The starting design is a 78-residue minibinder that lays two long helices against a mostly helical face of its target, the small subunit of exodeoxyribonuclease 7 from Gammaproteobacteria. Every structure and every binding outcome described here is a computer prediction; nothing has been measured at the bench.

Target sequence: MSDTEHTPSFEASMARLETLVSEMESGSLSIEASLQAFEEGIRLTRQCQQILEQAEQKVKLLTEEKGEILATPFNDPEADA
Starting design: MSKIEKIYAKLEIIGIINEGLKEARDALKALLALKENGIEITEEEKKEMFEKIKEALKLLFEKLKTIKEIEEEIKKMQ

Predicted structure:
Amino acid sequence: MSDTEHTPSFEASMARLETLVSEMESGSLSIEASLQAFEEGIRLTRQCQQILEQAEQKVKLLTEEKGEILATPFNDPEADA
Amino acid sequence: MSKIEKIYAKLEIIGIINEGLKEARDALKALLALKENGIEITEEEKKEMFEKIKEALKLLFEKLKTIKEIEEEIKKMQ
Repeated sequence: MSDTEHTPSFEASMARLETLVSEMESGSLSIEASLQAFEEGIRLTRQCQQILEQAEQKVKLLTEEKGEILATPFNDPEADA
Repeated sequence: MSKIEKIYAKLEIIGIINEGLKEARDALKALLALKENGIEITEEEKKEMFEKIKEALKLLFEKLKTIKEIEEEIKKMQ
């Protein structure tokens, strides 16, 4: 779980989110602190956007190289977004 | 289910989570706008705000978990 590059790992980000949820469940946070927890949560997940983009790109490349996967329909969930 | 179909199913889950997060963010912006205009937020509205934030944080956690699963599925395809 060591992160030396200013970028938290998935595990660190998930552990931080669990902590934030636990603090919210305790009912001890002020409105301001709760909003800061939400903003921090957004920031933690935003850094993962590149992984999603890389995942979509890899799936597209594998589809083009494998050929056989093109016979299986892709259901793109973001077509409804 | 093929490995590509598994990944697309997880991307669909990400889309659903993103819609829930957008709804939570919009609701929180509306409440903040009331406060900034000097309108007192009732105790019931504060409680609802806490619940929305809590739900949003749980959705963010599920989003990260799903992203990790997608990355792992891609590694299996290598």

Most of the modelled contact is greasy. On the binder's first helix, I7 and Y8 rest on the target's V59, L11 on E56, I14 on L52, R25 and L28 on F38, and L32 on L35. The second helix carries more of the load. Its F50, I53, L57, L60, F61, L64 and I67 form a long hydrophobic strip that meets target residues from F10 to M24 and from S34 to L52. Charge frames this strip: the binder's K35, K58 and K68 pair with the target's E32, E25 and E11. In each trial below, substitutions are made to the best design so far, called the parent sequence.

## Trial 1: positions 2 and 4

Is the variant with S to I at position 2 and I to T at position 4 predicted to strengthen or weaken binding to the target?

Predicted to weaken it, by a wide margin, so the parent sequence stays as it was. In the parent, S2 has no lasting contact with the target, and I4 only grazes the target's V59 and T63. The variant's interface is not modelled with confidence, so its new contacts cannot be read. Threonine is more polar than isoleucine, which may suit this greasy edge less well, but the two substitutions cannot be separated.

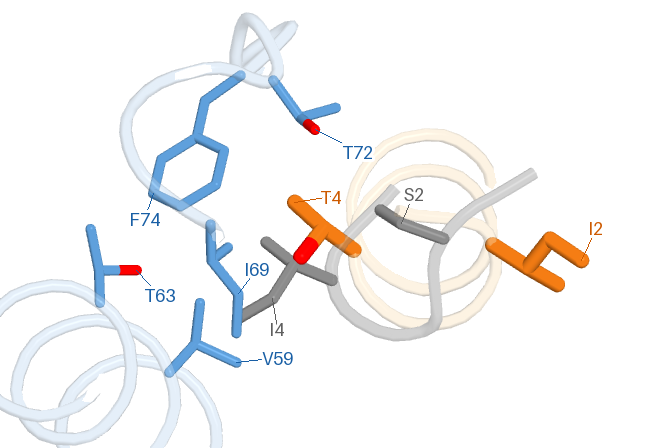
I to T at position 4 and S to I at position 2, laid onto the earlier design's pose, with the old side chains gray, the new ones orange and target residues including V59, T63 and F74 blue. The close-ups each come from a single predicted structure, whose polar contacts are dashed; the text follows the consensus of the predictions, so the two can differ.

## Trial 2: positions 4 and 5

How would I to V at position 4 together with E to M at position 5 change the interaction with the target?

It would weaken it greatly, by prediction, and the parent sequence is kept. I4 touches V59 and T63 of the target only lightly, and E5 does not reach the target at all. No reliable placement emerges for the variant. Valine is still hydrophobic, so lost greasiness at position 4 is a poor explanation; the contacts leave the result unexplained.

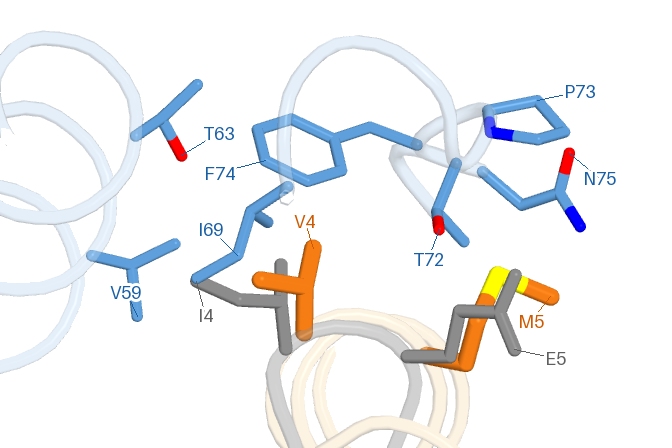
I to V at position 4 and E to M at position 5, laid onto the earlier design's pose, near target residues V59, T63 and F74.

## Trial 3: positions 8 and 58

Do Y to H at position 8 and K to L at position 58 favour binding or disfavour it?

The prediction is that they disfavour it strongly, and neither is carried forward. In the parent, Y8 lies against the target's V59 and F74, while K58 touches V21 and forms a salt bridge with E25. The variant has no dependable modelled interface. Leucine carries no charge, so the pairing with the target's E25 must go, which is a likely part of the cost. How much histidine adds to it is unknown.

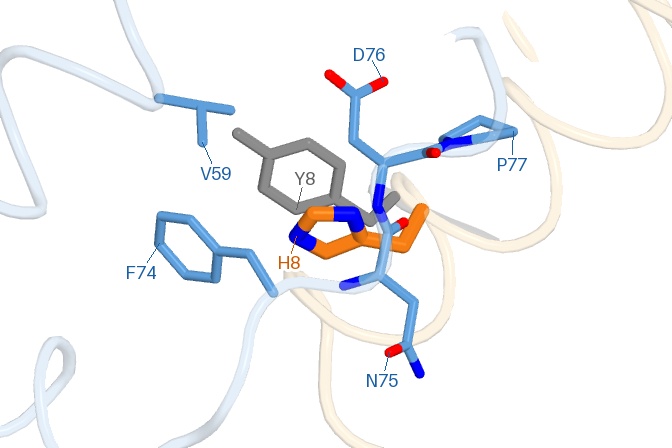
Y to H at position 8, laid onto the earlier design's pose, near target residues V59 and F74.

## Trial 4: position 67

Comment on whether I to T at position 67 favours or disfavours binding to the target.

It is predicted to disfavour binding, and heavily, so I67 remains. This isoleucine sits in a pocket made by the target's F10, C48, I51 and L52. With threonine the model no longer settles on a trustworthy arrangement. As this is the only substitution, the loss belongs to it, and the probable reason is a polar hydroxyl placed among hydrophobic neighbours.

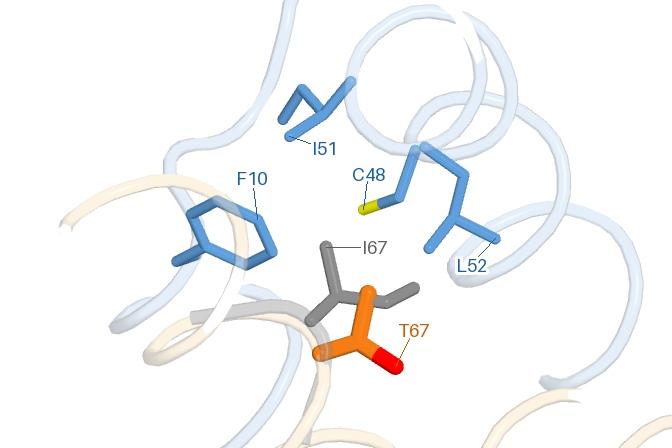
I to T at position 67, laid onto the earlier design's pose, with target residues F10, C48, I51 and L52.

## Trial 5: positions 7 and 12

Does the binder bind the target better with I to G at position 7 and E to Q at position 12?

No, much worse, according to the prediction, and the parent sequence is unchanged. I7 covers the target's V59, whereas E12 has no steady partner on the target. The variant's pose is too uncertain to interpret. Glycine has no side chain with which to cover V59, so the substitution at position 7 is the likelier culprit, though the pair was tried only together.

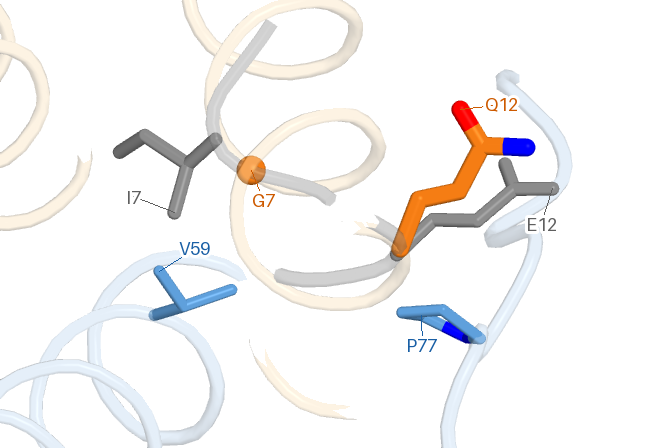
E to Q at position 12 and I to G at position 7, laid onto the earlier design's pose, near target residues V59 and P77.

## Trial 6: positions 53 and 71

What's the binding outcome of I to M at position 53 with E to D at position 71?

A predicted reduction, plain rather than drastic, and the parent sequence holds. I53 nestles against M24, S34 and L35 of the target; E71 brushes F10 and I51. The variant's contacts cannot be assigned with confidence. Both substitutions are conservative in character, one hydrophobic for another and one acid for another, so the contacts do not say why binding should suffer.

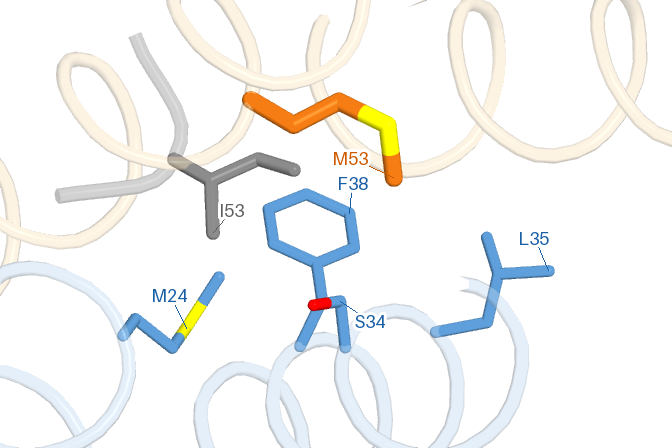
I to M at position 53, with target residues M24, S34, L35 and F38.

## Trial 7: positions 2 and 77

Is the variant with S to F at position 2 and M to R at position 77 predicted to strengthen or weaken binding to the target?

Predicted to weaken it, again by a wide margin, so both substitutions are dropped. S2 makes no steady contact in the parent, while M77 covers the target's L62 near the end of the second helix. The model finds no convincing interface for the variant. Arginine brings a positive charge to a spot where methionine met a leucine, a plausible but unisolated cause.

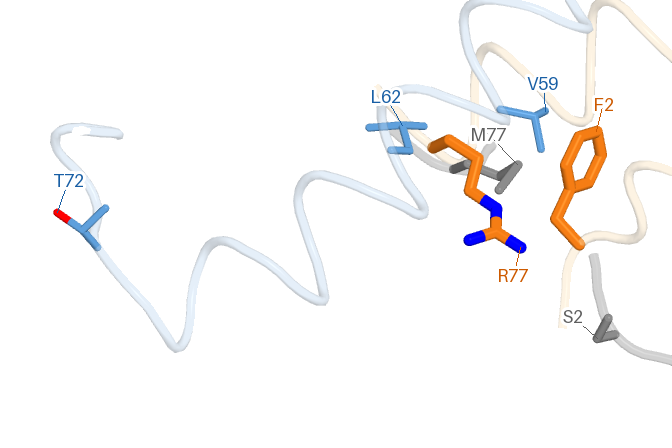
M to R at position 77 and S to F at position 2, near target residues V59, L62 and T72.

## Trial 8: positions 8 and 65

How would Y to F at position 8 together with K to R at position 65 change the interaction with the target?

It would weaken it severely, the prediction says, and the parent sequence stands. Y8 leans on the target's V59 and F74, and K65 just reaches M14. The variant's binding mode is left unresolved. Phenylalanine keeps the aromatic ring and arginine keeps the positive charge, so the listed contacts do not account for so large a drop.

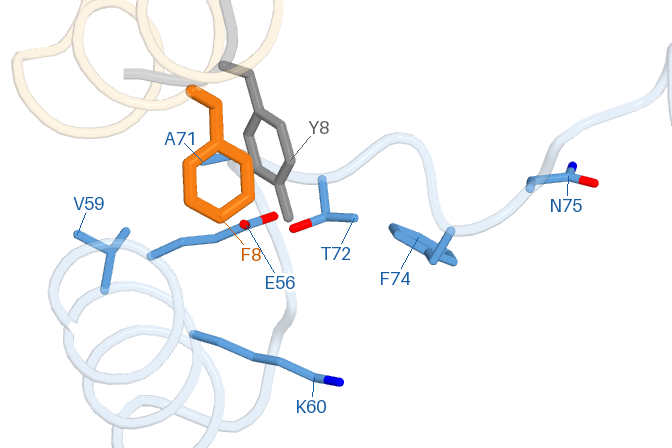
Y to F at position 8, near target residues E56, V59 and F74.

## Trial 9: position 5

Does E to D at position 5 favour binding or disfavour it?

It disfavours it, in a clear but not extreme prediction, and E5 is retained. E5 has no steady contact with the target, and the variant's interface is not confidently placed. The charge is the same and the side chain only slightly shorter. Nothing at the interface explains the result.

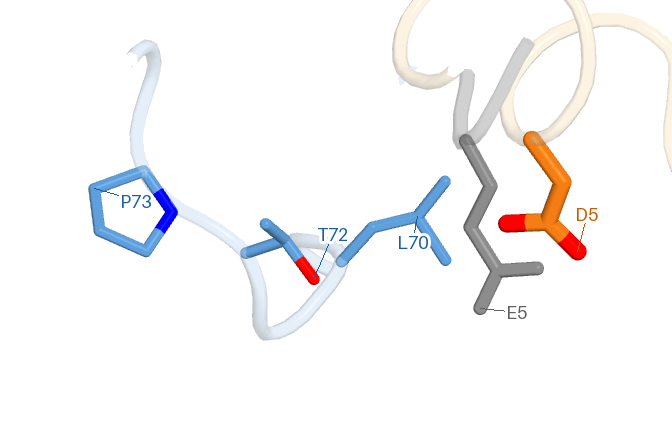
E to D at position 5, near target residues L70, T72 and P73.

## Trial 10: position 28

Comment on whether L to M at position 28 favours or disfavours binding to the target.

It is expected to disfavour binding by a large amount, so L28 stays. This leucine rests on the target's F38, a residue that both binder helices touch. Once methionine replaces it, the predicted complex loses its definition. Both side chains are hydrophobic, so the single listed contact does not explain why the change costs so much.

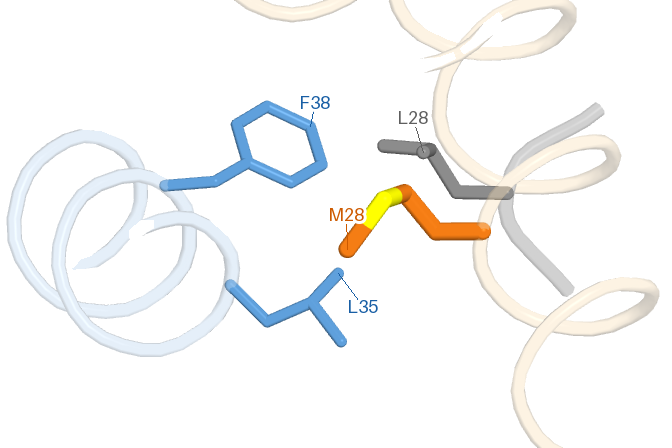
L to M at position 28, laid onto the earlier design's pose, with target residues L35 and F38.

## Trial 11: positions 58 and 65

Does the binder bind the target better with K to V at position 58 and K to W at position 65?

No, far worse by prediction, and the parent sequence keeps both lysines. K58 touches the target's V21 and pairs with E25; K65 makes marginal contact with M14. The variant yields no interface worth reading closely. Valine, like the leucine of trial 3, cannot pair with E25, which probably contributes, but tryptophan at position 65 arrives at the same time.

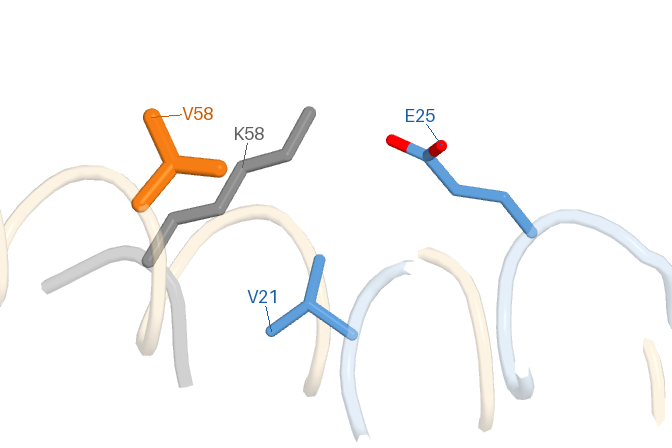
K to V at position 58, with target residues V21 and E25.

## Trial 12: position 11

What's the binding outcome of L to F at position 11?

A predicted improvement, and F11 enters the parent sequence. L11 touched only E56 of the target; F11 meets L52, A55, E56 and V59. Elsewhere, K65 gains M14 and I74 gains V59, while F50 loses L29 and I67 loses C48 and I51. The larger aromatic side chain probably helps by covering more of the target's hydrophobic surface.

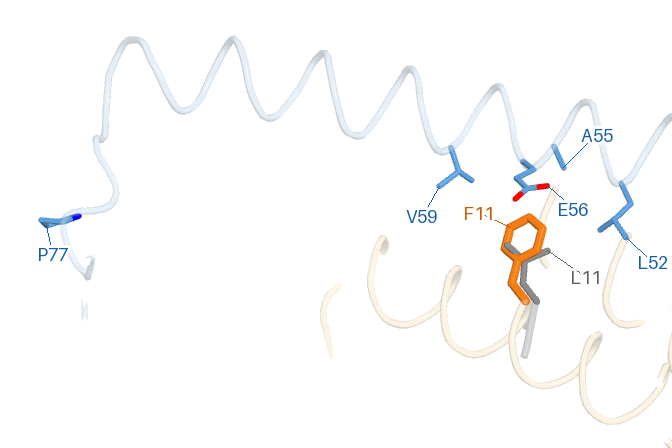
L to F at position 11, with target residues L52, A55, E56 and V59.

## Trial 13: positions 60 and 67

Is the variant with L to N at position 60 and I to V at position 67 predicted to strengthen or weaken binding to the target?

Predicted to strengthen it, and both substitutions are carried forward. L60 lay against the target's L17, G41, I42 and T45; N60 keeps L17 and T45 and hydrogen-bonds to the backbone of G41. V67 touches F10, C48, I51 and L52, where I67 in this parent reached only F10 and L52. Valine stays hydrophobic, unlike the threonine of trial 4, which may be why this pocket accepts it. The gain belongs to the pair, not to either change alone.

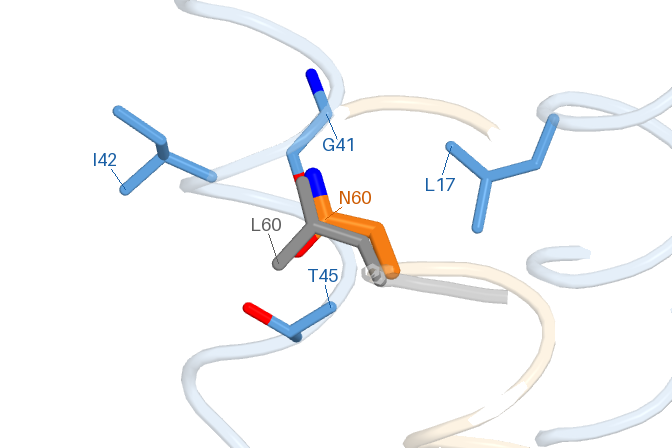
L to N at position 60, with target residues L17, G41, I42 and T45.

## Trial 14: position 25

How would R to M at position 25 change the interaction with the target?

It likely wouldn't change it: predicted binding stays about level, and R25 is kept. Either side chain rests on the target's F38, and the only listed loss is a contact between the binder's I74 and the target's K58. Arginine's charge has no listed partner here, which fits the small effect of removing it.

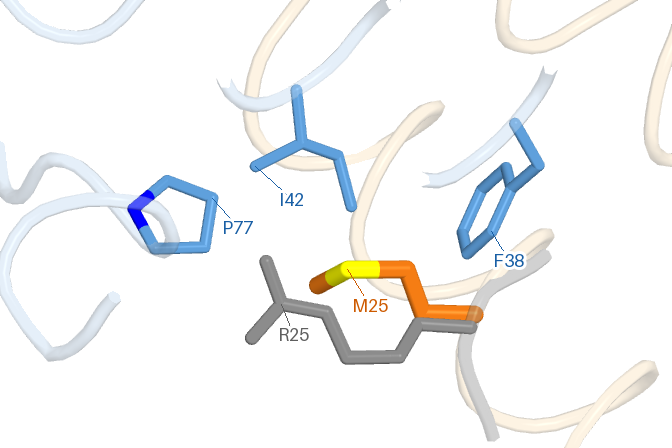
R to M at position 25, with target residues F38, I42 and P77.

## Trial 15: positions 14 and 57

Do I to V at position 14 and L to I at position 57 favour binding or disfavour it?

They disfavour it strongly in the prediction, and the parent sequence is unchanged. Yet V14 still touches the target's L52, and I57 adds L17, V21 and F38 to the L20 and A37 that L57 already met. On contacts alone this looks like a gain, so they do not explain the loss. A longer contact list is no guarantee of tighter predicted binding.

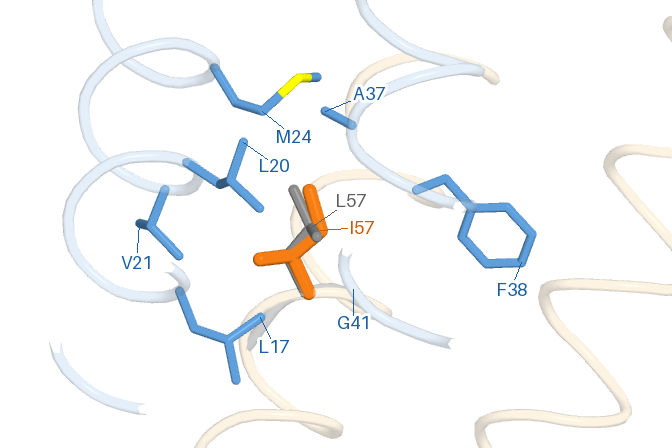
L to I at position 57, with target residues L17, L20, V21, A37 and F38.

## Trial 16: positions 57 and 60

Comment on whether L to S at position 57 with N to D at position 60 favours or disfavours binding to the target.

Together they are predicted to disfavour it by a wide margin, so L57 and N60 remain. L57 covers the target's L20 and A37, and N60 touches L17 and T45 while bonding to the backbone of G41. The variant's pose cannot be trusted. Serine is small and polar and aspartate adds a negative charge, both doubtful fits for this largely hydrophobic patch, but their shares are not separable.

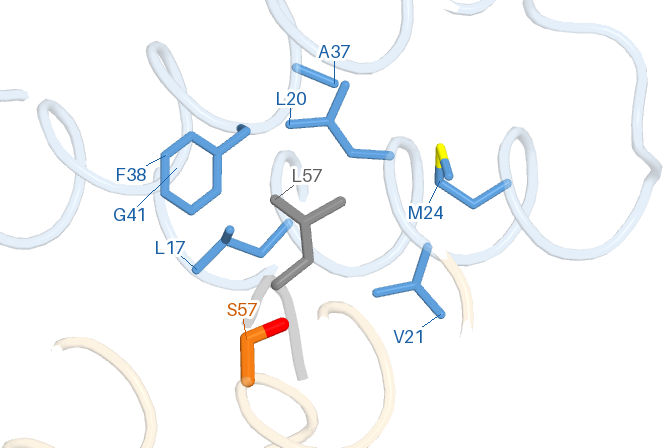
L to S at position 57, laid onto the earlier design's pose, with target residues L17, L20, V21, A37 and F38.

## Trial 17: positions 61 and 64

Does the binder bind the target better with F to L at position 61 and L to M at position 64?

Yes, better, by prediction, and both substitutions join the parent sequence. L61 keeps the target's L17 and E18 but gives up M14, which M64 still covers. M64 also holds F10, S13, T45 and C48, gaining L17 and losing Q47. The hydrogen bond from N60 to the G41 backbone disappears. With contacts both won and lost, the reason for the gain is unclear, and it cannot be assigned to one substitution.

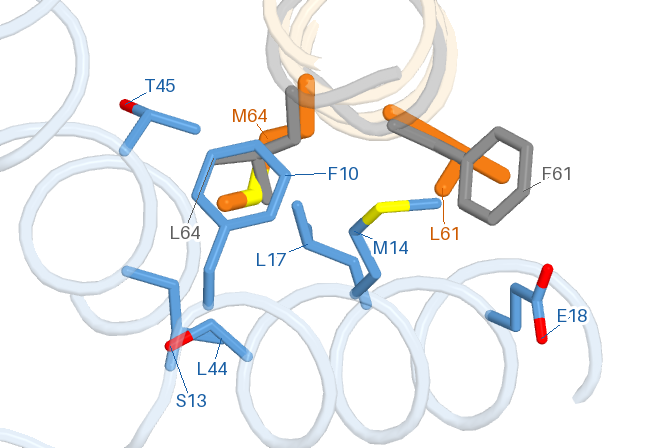
L to M at position 64 and F to L at position 61, with target residues F10, M14, L17, E18 and T45.

## Trial 18: position 1

What's the binding outcome of M to S at position 1?

No meaningful shift is predicted, and M1 stays. Neither residue has a steady contact with the target, which fits the flat result.

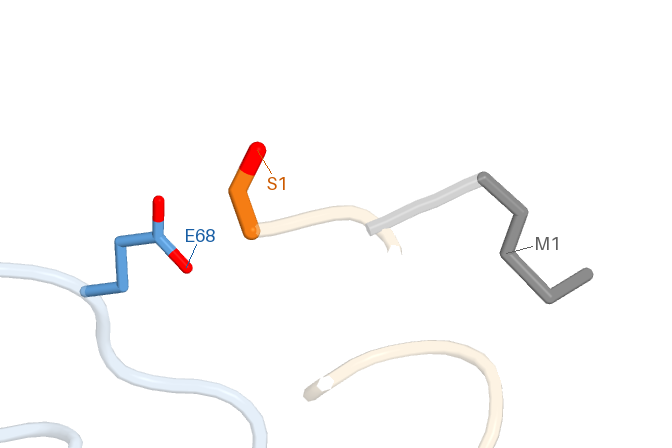
M to S at position 1, the old binder laid onto the new pose, near target residue E68.

## The final design

The best design is the parent sequence as it stands after trial 17. It differs from the start by L11F, L60N, F61L, L64M and I67V, and is predicted to bind far better, through a confidently modelled interface.

Final design: MSKIEKIYAKFEIIGIINEGLKEARDALKALLALKENGIEITEEEKKEMFEKIKEALKLNLEKMKTVKEIEEEIKKMQ

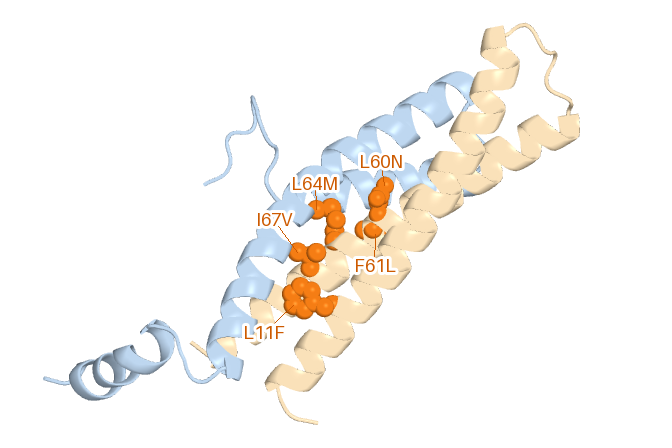
The whole final complex, with the target pale blue, the binder pale orange and the side chains that differ from the start shown as orange spheres.

## What this target wants from a binder

The predictions favor a continuous hydrophobic strip along the binder's second helix, supported by a lighter row on the first. Position 67 faces the target's F10, C48, I51 and L52 and needs a hydrophobic side chain: threonine alone is heavily penalised, while valine sits in an improved pair. Position 57, over L20 and A37, is best left as leucine, since isoleucine and serine both appear in much weaker variants, though each with a partner change. Leucine at 61 and methionine at 64 work as a pair over F10, M14, L17 and T45.

On the first helix, phenylalanine at position 11 is the clearest single gain, spreading over L52, A55 and E56. Leucine at 28, against F38, is strongly preferred to methionine, whereas position 25 tolerates arginine or methionine. Isoleucine at 7 and tyrosine at 8 are the safer choices near V59, although their replacements were tried only in combination.

Charge matters most clearly opposite the target's E25, where lysine at 58 is favored; both variants that remove it fare far worse, each alongside another change. Asparagine at 60 is acceptable beside L17 and T45, but its hydrogen bond to G41 is not essential, because predicted binding improves even as that bond is lost.

The changes to avoid are polar groups in the 67 pocket and, more tentatively, glycine at 7, serine at 57 and arginine at 77. Some cautions have no contact to explain them: aspartate at 5 is disfavoured although that residue does not touch the target. Contacts are a useful guide here, but not a complete one.